Substitutions in a minibinder directed at ATP synthase subunit delta

Target, ATP synthase subunit delta from Erysipelotrichia (possibly a single domain): MKEVALNYAQALYSLAKEEKSIKEWGEQGQLVIELFSDNSDLLLLLDSRFLTIAERKNHAEMIFKNFATSIIDFIKVIIDYHRLPIIVDIFQAFISLCYEAQGILQGRLYSAFDLEKGVIQLVEETNSRLQKRKVALKLRLDPTLIGGVKVVINGHVYDDTIKNQLEKMELSLLTKESEYEN

Starting binder, 68 residues: MASEEKKEIFIRIILSFLDSFREVIEEADDEEAEELLKLYYRMEENPSDSEKYLKEFLRRLARFLRRR

Backbone model:
């Protein structure tokens, strides 16, 4: 299933590259992801037996009216081949390809608790200034974290959790004793 | 910017589904069918709450259709 999603995403990405529209279609892809991720009942209704394939495609045309024609047509292809259940996975793979092409650093934001989008954006902006490149972060919940957040970008861990702070203090105390005793 | 674009998308979603299921909603002619129709007008009157009304509409529509 993840391989299928990547195949669809690579096809759209190749077209976006040919059309020199990687940034714009990436931004529209992000909106598609947010729409379906924030409104699970929308996907359930759109992929329901109450709608014919033609009706589902008409919904896509109306919902995404102001999007690039190629994005709308691509969603119609997803509908034709019965891939609506993985549409979010498809567009997530697509925007990842778009970010890579644009030099946008991709990372993960780990938190013990769900975070508001504004908080996620603030963390992204902060890390973008530190990296001197735009940073895009995907939230991952980790209940073992004690307050704070952990950011992982290109294998580098920026851990500001209470758990890590306690571990750093313990390690620091042990290291200081070793260094000062000769 | 993205927030204004999302509000337009939300309105189009409600209108699209109301159009697709208009006959079923009108034939039911019950409180739930009336509430579905009212959610569209509440959204137009309160665009700052558009996502709230969309979520309620989709939830109610999914339940309404399963009963049919």
């Amino acid at each position: 299933m993840k391989e299928v999603a990547l195949n669809y995403a690579q096809a759209l990405y190749s077209l976006a590259k040919e059309e020199k529209s990687i940034k714009e279609w990436g931004e529209q892809g992000q909106l598609v992801i947010e729409l379906f991720s924030d409104n699970s009942d929308l996907l359930l209704l759109l992929d329901s037996r109450f709608l014919t394939i033609a009706e589902r495609k008409n919904h896509a045309e109306m919902i995404f009216k102001n999007f690039a024609t190629s994005i709308i047509d691509f969603i119609k292809v997803i509908i034709d081949y019965h891939r609506l259940p993985i549409i979010v996975d498809i567009f997530q793979a697509f925007i990842s390809l778009c970010y890579e092409a644009q030099g946008i650093l991709q990372g993960r934001l780990y938190s013990a608790f769900d975070l508001e989008k504004g908080v996620i954006q603030l963390v992204e902006e902060t890390n973008s200034r530190l990296q001197k490149r735009k940073v895009a972060l995907k939230l991952r919940l980790d209940p073992t974290l004690i307050g704070g957040v952990k950011v992982v970008i290109n294998g580098h861990v920026y851990d500001d959790t209470i758990k890590n702070q306690l571990e750093k203090m313990e390690l620091s105390l042990l290291t200081k004793e070793s260094e000062y005793e000769n | 910017m993205a927030s204004e674009e999302k509000k337009e998308i939300f309105i189009r979603i409600i209108l699209s589904f109301l159009d697709s299921f208009r006959e079923v909603i009108e034939e039911a002619d019950d409180e739930e069918a009336e509430e579905l129709l009212k959610l569209y007008y509440r959204m137009e009157e309160n665009p700052s709450d558009s996502e709230k009304y969309l979520k309620e509409f989709l939830r109610r529509l999914a339940r309404f259709l399963r009963r049919r």

The site was largely helical, with a nonpolar surface formed by target Leu31, Leu35, Leu42, Leu45, Met62 and Ile63 and by the loop residues Phe50, Leu51 and Phe67. Target Glu34, Asp38, Asn39, Asp41 and His59 supplied polar groups. The binder engaged it through helices 1 and 3. All structures and binding effects described here, however plausible, were computed and not measured. Each mutant was built on the current lead, initially the starting binder, and compared with it. Substitutions refer to binder residues.

With Ser16→Ala/Ala62→Gly installed, the binder was predicted to be superior and became the current lead. In helix 1, Ser16 had hydrogen-bonded to target His59 and touched Met62. Alanine lay against both and bonded to His59 through its backbone, so a small nonpolar group may have suited this spot. In helix 3, Gly62 gave up most of the contact with target Leu45. Neither substitution was tested alone.

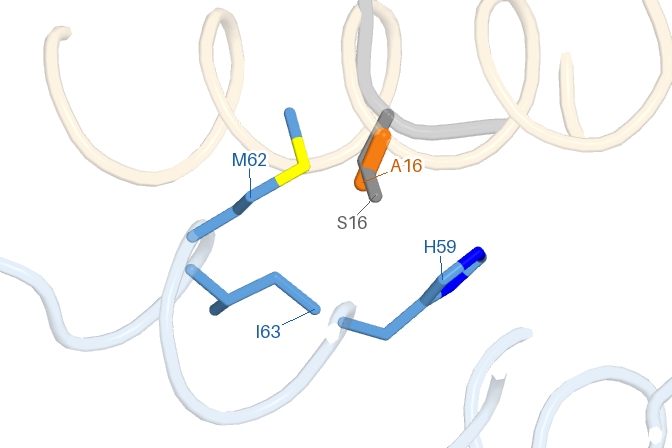
Ser16→Ala beside target His59, Met62 and Ile63, with the old side chain gray, the new one orange and target residues blue. These views use one predicted model apiece and draw its polar contacts as dashes; some don't hold up in repeat predictions, and the text doesn't count them.

The Ile13→Val/Phe17→Leu/Leu54→Ile mutant was expected to bind far less avidly than the current lead and was discarded. In helix 1, Val13 still reached target Leu35, Leu42 and Ile63, but Leu17 kept only Leu45, losing the phenylalanine's contacts with Leu42 and His59. Position 54 in helix 3 was peripheral throughout. The smaller side chains probably left the nonpolar surface underfilled.

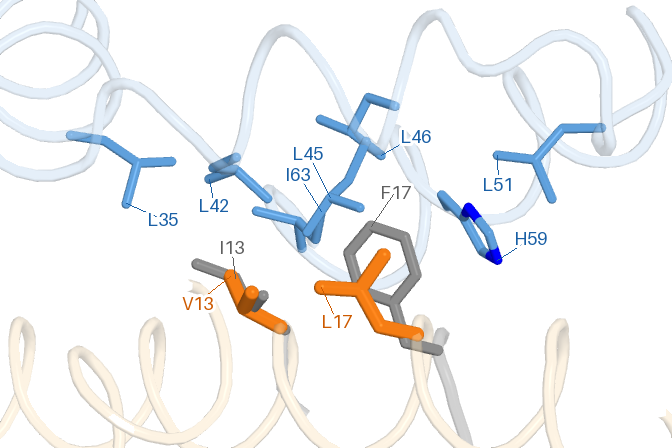
Phe17→Leu and Ile13→Val with target Leu35, Leu42, Leu45, His59 and Ile63.

Predicted affinity following Leu58→Ile/Arg59→Tyr/Leu65→Asp, all in helix 3, fell sharply. Leu58 had rested against target Asp41, Leu42 and Leu45, and Leu65 against Phe50, while Arg59 only grazed Asp41. The mutant could not be placed reliably, although a carboxylate would plausibly be unwelcome beside the Phe50 ring.

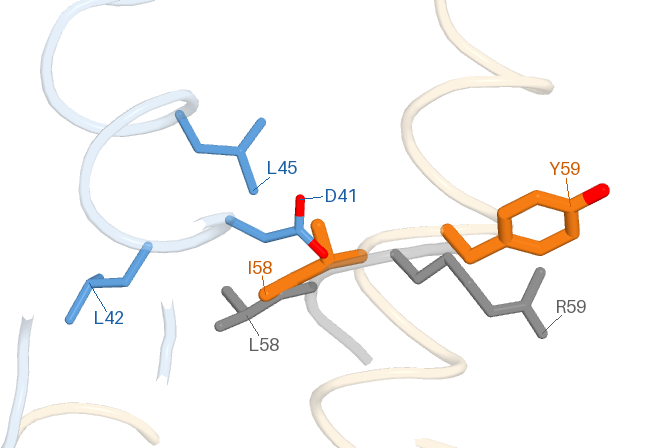
Leu58→Ile and Arg59→Tyr, overlaid on the earlier pose, with target Asp41, Leu42 and Leu45.

For Arg12→Asn/Ser20→Gly/Leu54→Ile, modelled association was strongly disfavored relative to the current lead. Arg12 in helix 1 had hydrogen-bonded to the backbone of target Met62 and Ile63 and lain along Met62 and Lys65. The shorter asparagine merely touched Ile63. Gly20, in the same helix, lost the serine's hydrogen bond to target His59, while Ile54 remained marginal. The combined loss of polar contacts may have been responsible.

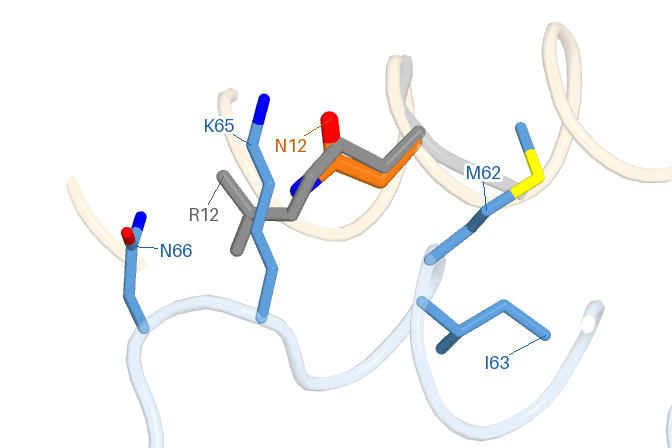
Arg12→Asn near target Met62, Ile63, Lys65 and Asn66.

Once Ala16→Glu/Leu58→Met was introduced, the binder became weaker in the prediction. Glu16 scarcely reached target His59 and no longer lay against Met62, and Met58 kept Leu42 and Leu45 but not Asp41. The pose shifted, breaking the salt bridge between binder Lys6 and target Glu34. A long, charged side chain may have fitted poorly where alanine had sat.

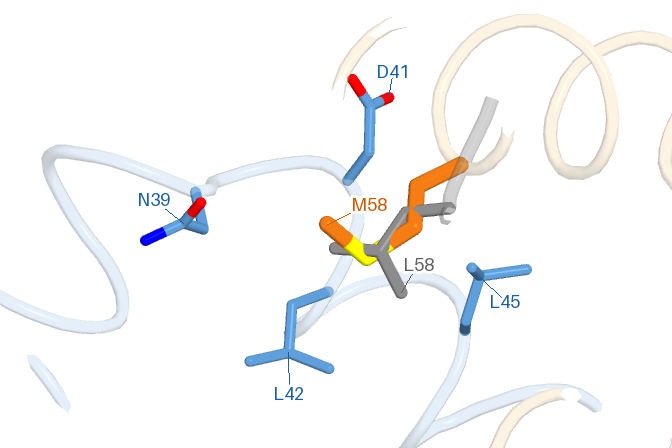
Leu58→Met among target Asn39, Asp41, Leu42 and Leu45.

With Phe17→Tyr/Leu65→Trp/Arg66→Gln installed, the binder was predicted to be far inferior. No dependable arrangement emerged to replace the contacts of Phe17, or those of Leu65 and its helix 3 neighbor Arg66 with target Phe50. A buried hydroxyl or an oversized indole could have interfered.

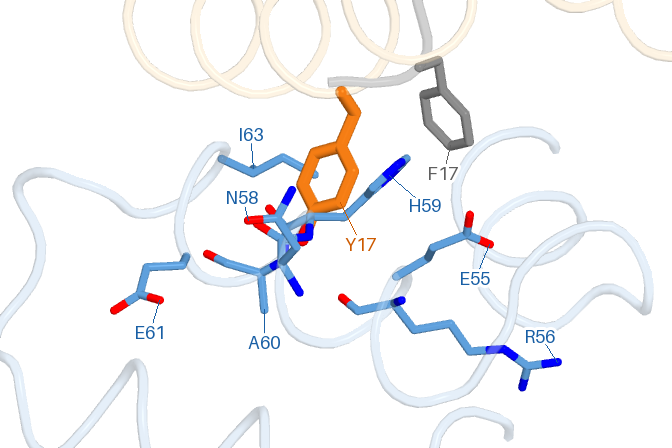
Phe17→Tyr, overlaid on the earlier pose, near target Glu55, Asn58, His59 and Ile63.

The Arg12→Asn/Ile13→Val/Phe17→Leu mutant was expected to bind much less avidly. Asn12 again lacked the backbone hydrogen bonds, Val13 retained its partners, and Leu17 only brushed target Leu42, Leu45 and His59. Binder Leu65 also parted from target Phe50, suggesting that trimming helix 1 loosened the wider interface.

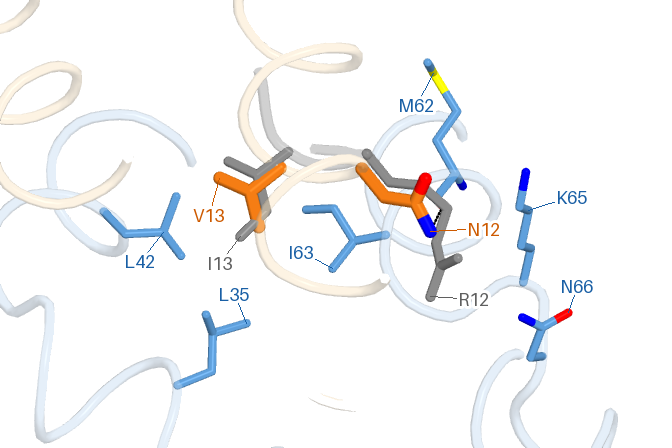
Arg12→Asn and Ile13→Val with target Leu35, Leu42, Met62 and Ile63.

Computed affinity following Arg12→Asn/Gly62→Ala was roughly maintained, and the lead was unchanged. Here Asn12 hydrogen-bonded to the backbone of target Met62, and Ala62 restored contact with Leu45. Binder Glu8 gained a salt bridge to target Lys65 and a hydrogen bond to Asn66. These gains may have compensated, and Asn12 alone seemed unlikely to explain the earlier large losses.

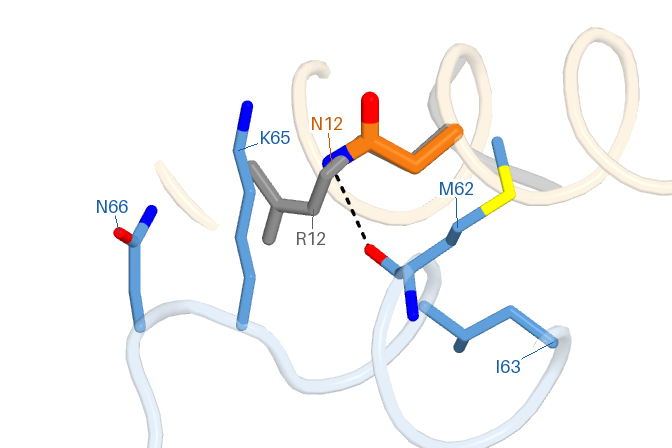
Arg12→Asn beside target Met62, Ile63, Lys65 and Asn66.

For Ala2→His/Leu15→Glu/Arg68→Gln, modelled association was favored, and this mutant became the current lead, retaining Ala16 and Gly62. Positions 2 and 68, in the terminal loops, had no persistent target contact before or after. Position 15 in helix 1 only skimmed target Met62 as either residue. The contacts did not explain the gain.

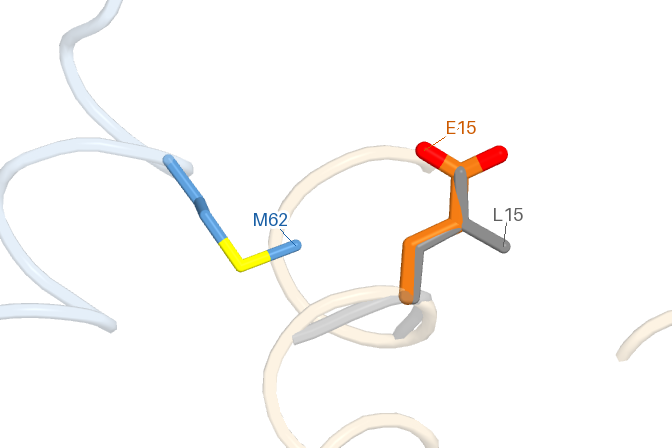
Leu15→Glu near target Met62.

Once Ile13→Val/Gly62→Ala/Leu65→Val was introduced, predicted binding became much weaker. Val13 lost target Leu42, while Ala62 met Leu45. Val65 still touched target Phe50, but binder Arg66 no longer did. Since Ala62 had been tolerated in another mutant, the shortened side chains at 13 and 65 were the likelier causes.

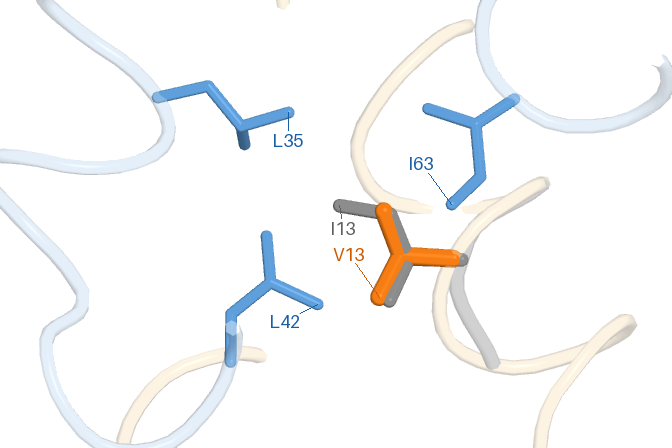
Ile13→Val against target Leu35, Leu42 and Ile63.

With Phe21→Tyr/Leu65→Val installed, the binder was predicted to be markedly inferior. Tyr21 in helix 1 kept the phenylalanine's contacts with target Phe50 and Leu51 and added hydrogen bonds to Ser48 and the Leu45 backbone. Val65 touched both Leu45 and Phe50. However, the Ala16 bond to target His59 and the Arg66 contact with Phe50 disappeared, so the new interactions may have come at the expense of overall fit.

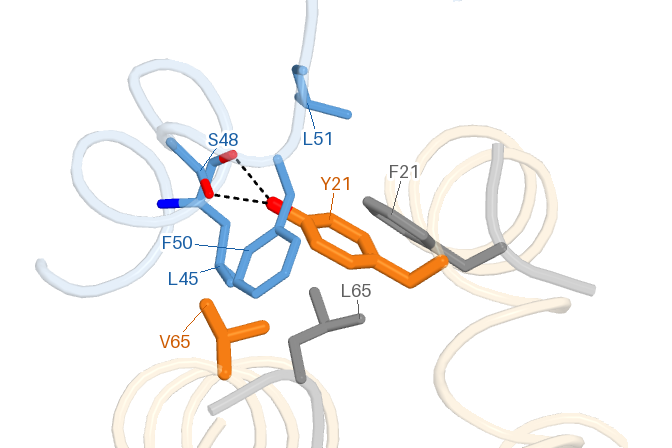
Phe21→Tyr and Leu65→Val with target Leu45, Ser48, Phe50 and Leu51.

The Lys6→Arg/Arg12→Asn/Phe21→Tyr mutant was expected to bind far less avidly. Arg6 in helix 1 preserved the salt bridge to target Glu34 but lost the lysine's snug contact with Leu31 and Glu34. Asn12 touched only Ile63. Tyr21 remained against Phe50 and Leu51 without hydrogen-bonding to the target, possibly paying an uncompensated cost for shedding water.

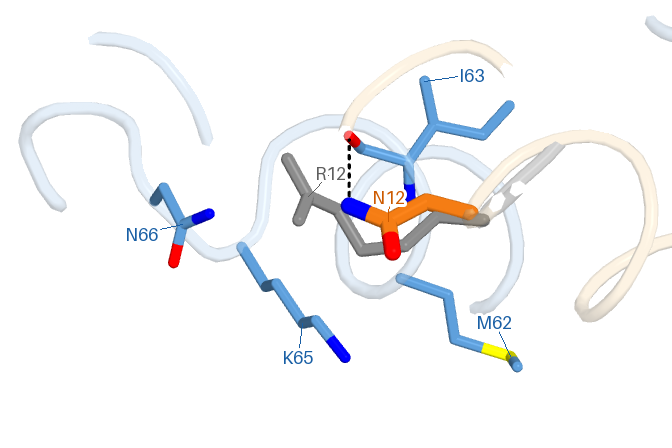
Arg12→Asn with target Met62, Ile63, Lys65 and Asn66.

Predicted affinity following Phe10→Tyr/Leu65→Phe decreased greatly. Tyr10 in helix 1 lay against target Leu35 as phenylalanine had. Phe65 reached Leu45 as well as Phe50, while binder Arg66 lost Phe50. These modest changes did not readily account for so large a drop.

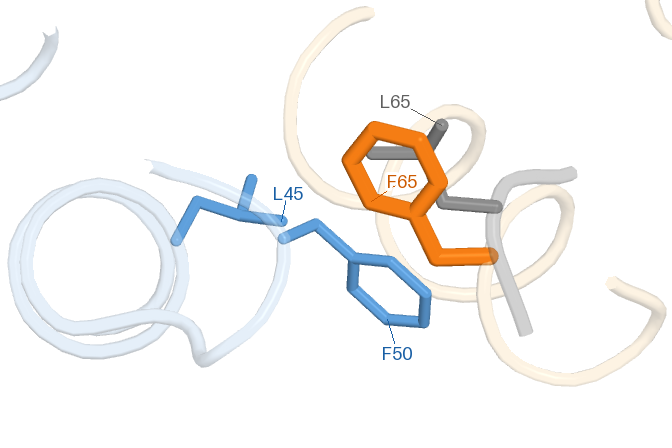
Leu65→Phe beside target Leu45 and Phe50.

For Phe17→Ile/Arg66→Leu, modelled association was heavily disfavored, and the position of the binder became uncertain. The β-branched isoleucine may have been unable to span target Leu42, Leu45 and His59 as the flat ring had, although replacing Arg66 beside Phe50 could also have contributed.

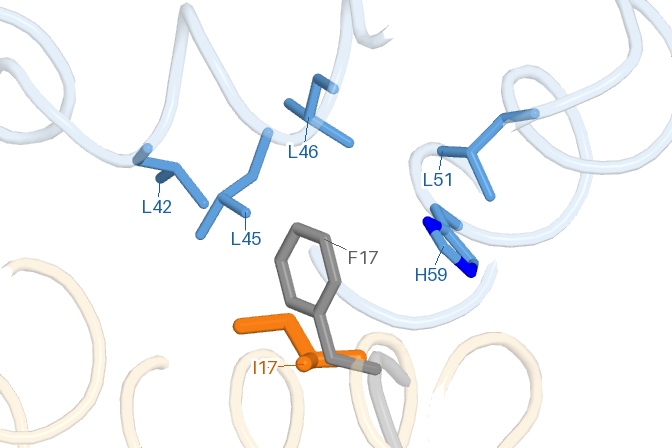
Phe17→Ile among target Leu42, Leu45, Leu46, Leu51 and His59.

Once Ala16→Ile/Lys55→Ser was introduced, the binder became much weaker in the prediction. Ile16 touched target His59, Met62 and Ile63 but lost the backbone hydrogen bond. Ser55 in helix 3 was too short to keep the lysine's bonds to target Asn39 and the Asp38 backbone. Binder Lys6, Ile9 and Arg12 also lost contacts, as might happen if bulk at 16 pushed helix 1 outward.

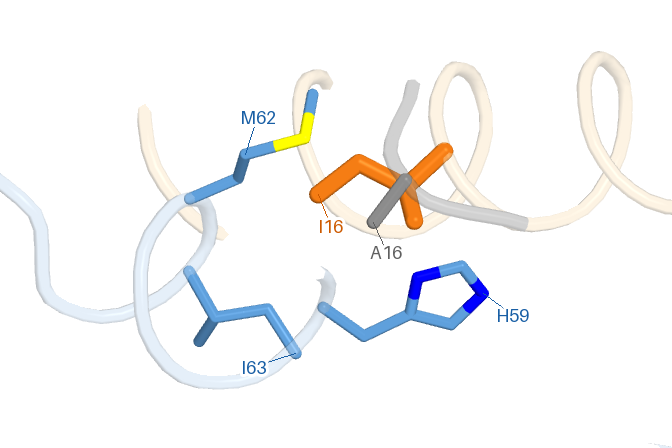
Ala16→Ile against target His59, Met62 and Ile63.

With Lys6→Arg/Arg12→Phe/Ile13→Met installed, the binder was predicted to be far inferior, and no trustworthy complex was obtained. A phenylalanine side chain could not donate the hydrogen bonds that Arg12 had made to the target backbone, and flexible methionine may have filled the space between Leu35, Leu42 and Ile63 less well than isoleucine.

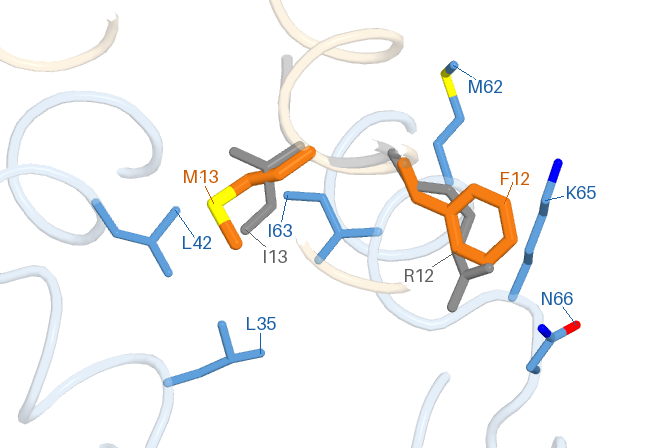
Arg12→Phe and Ile13→Met with target Leu35, Leu42, Met62, Ile63 and Lys65.

The Asp19→Glu/Phe21→Tyr/Arg59→Ser mutant was expected to bind much less avidly. Position 19 in helix 1 exchanged a glancing contact with target Asn58 for one with Met62, and position 59 stayed marginal to Asp41. Tyr21 bonded to target Ser48, but binder Arg66 again lost Phe50. Every Tyr21 mutant had fared poorly, suggesting that the hydroxyl was unsuitable even when it found a partner.

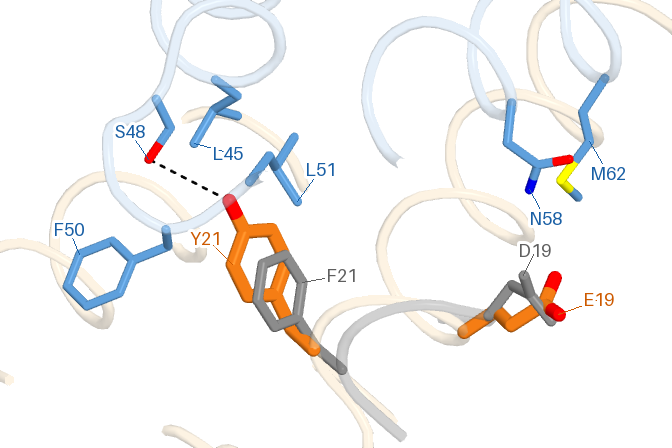
Phe21→Tyr and Asp19→Glu near target Ser48, Phe50, Leu51, Asn58 and Met62.

Computed affinity following Phe17→Leu/Glu26→Ala dropped steeply. Leu17 held target Leu45 but lost Leu42 and His59. Position 26 in helix 1 made no lasting target contact as either residue, which pointed to the missing ring, although an indirect effect of Ala26 was not excluded.

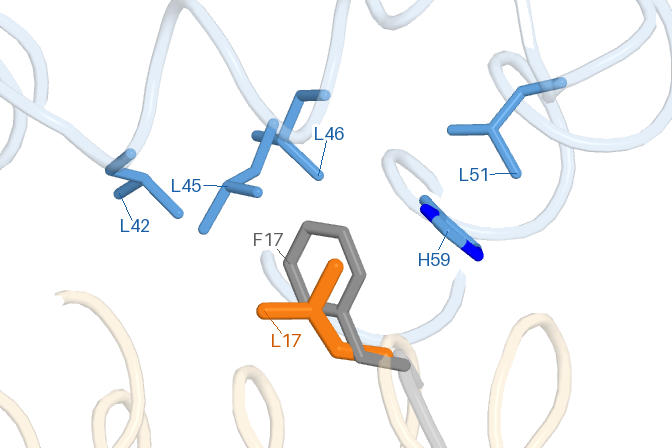
Phe17→Leu with target Leu42, Leu45, Leu46, Leu51 and His59.

The best design overall carried Ala2→His/Leu15→Glu/Ser16→Ala/Ala62→Gly/Arg68→Gln. It was predicted to bind far better than the starting binder, with a confidently modelled interface.

Final binder: MHSEEKKEIFIRIIEAFLDSFREVIEEADDEEAEELLKLYYRMEENPSDSEKYLKEFLRRLGRFLRRQ

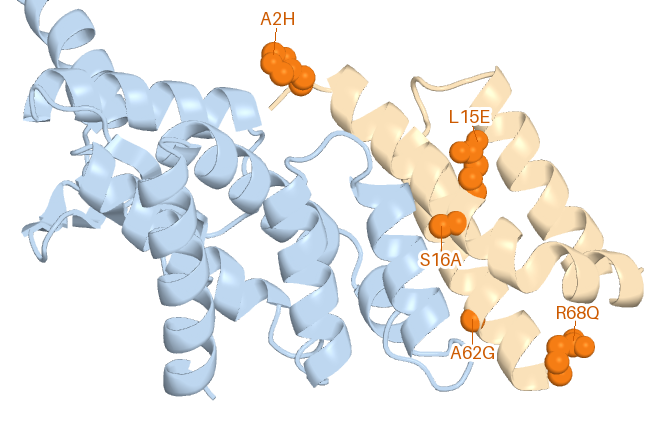
The final complex, with the target pale blue, the binder pale orange and side chains that differ from the start as orange spheres.

Taken together, the predictions favored a closely fitted nonpolar core, although grouped substitutions left individual contributions uncertain. Its clearest element was binder Phe17, spanning target Leu42, Leu45 and His59. Ile13 filled the space between target Leu35, Leu42 and Ile63, supported by Ile9 and Phe10 at Leu35. Binder Leu58 and Leu61 covered target Leu45, while Phe21, Leu65 and Arg66 gathered around Phe50. Position 16 appeared to need a small side chain, with alanine present in the best design.

At the rim, the favored designs kept binder Lys6 paired with target Glu34, Ser20 with His59, and Lys55 with Asn39 and the Asp38 backbone. Position 12 bonded to the target backbone at Met62, through arginine or, in one setting, asparagine. The predictions argued against shrinking Ile13 or Phe17, adding hydroxyls to the interface phenylalanines, placing bulk or charge at 16, and replacing Leu65 with a smaller, larger or charged residue.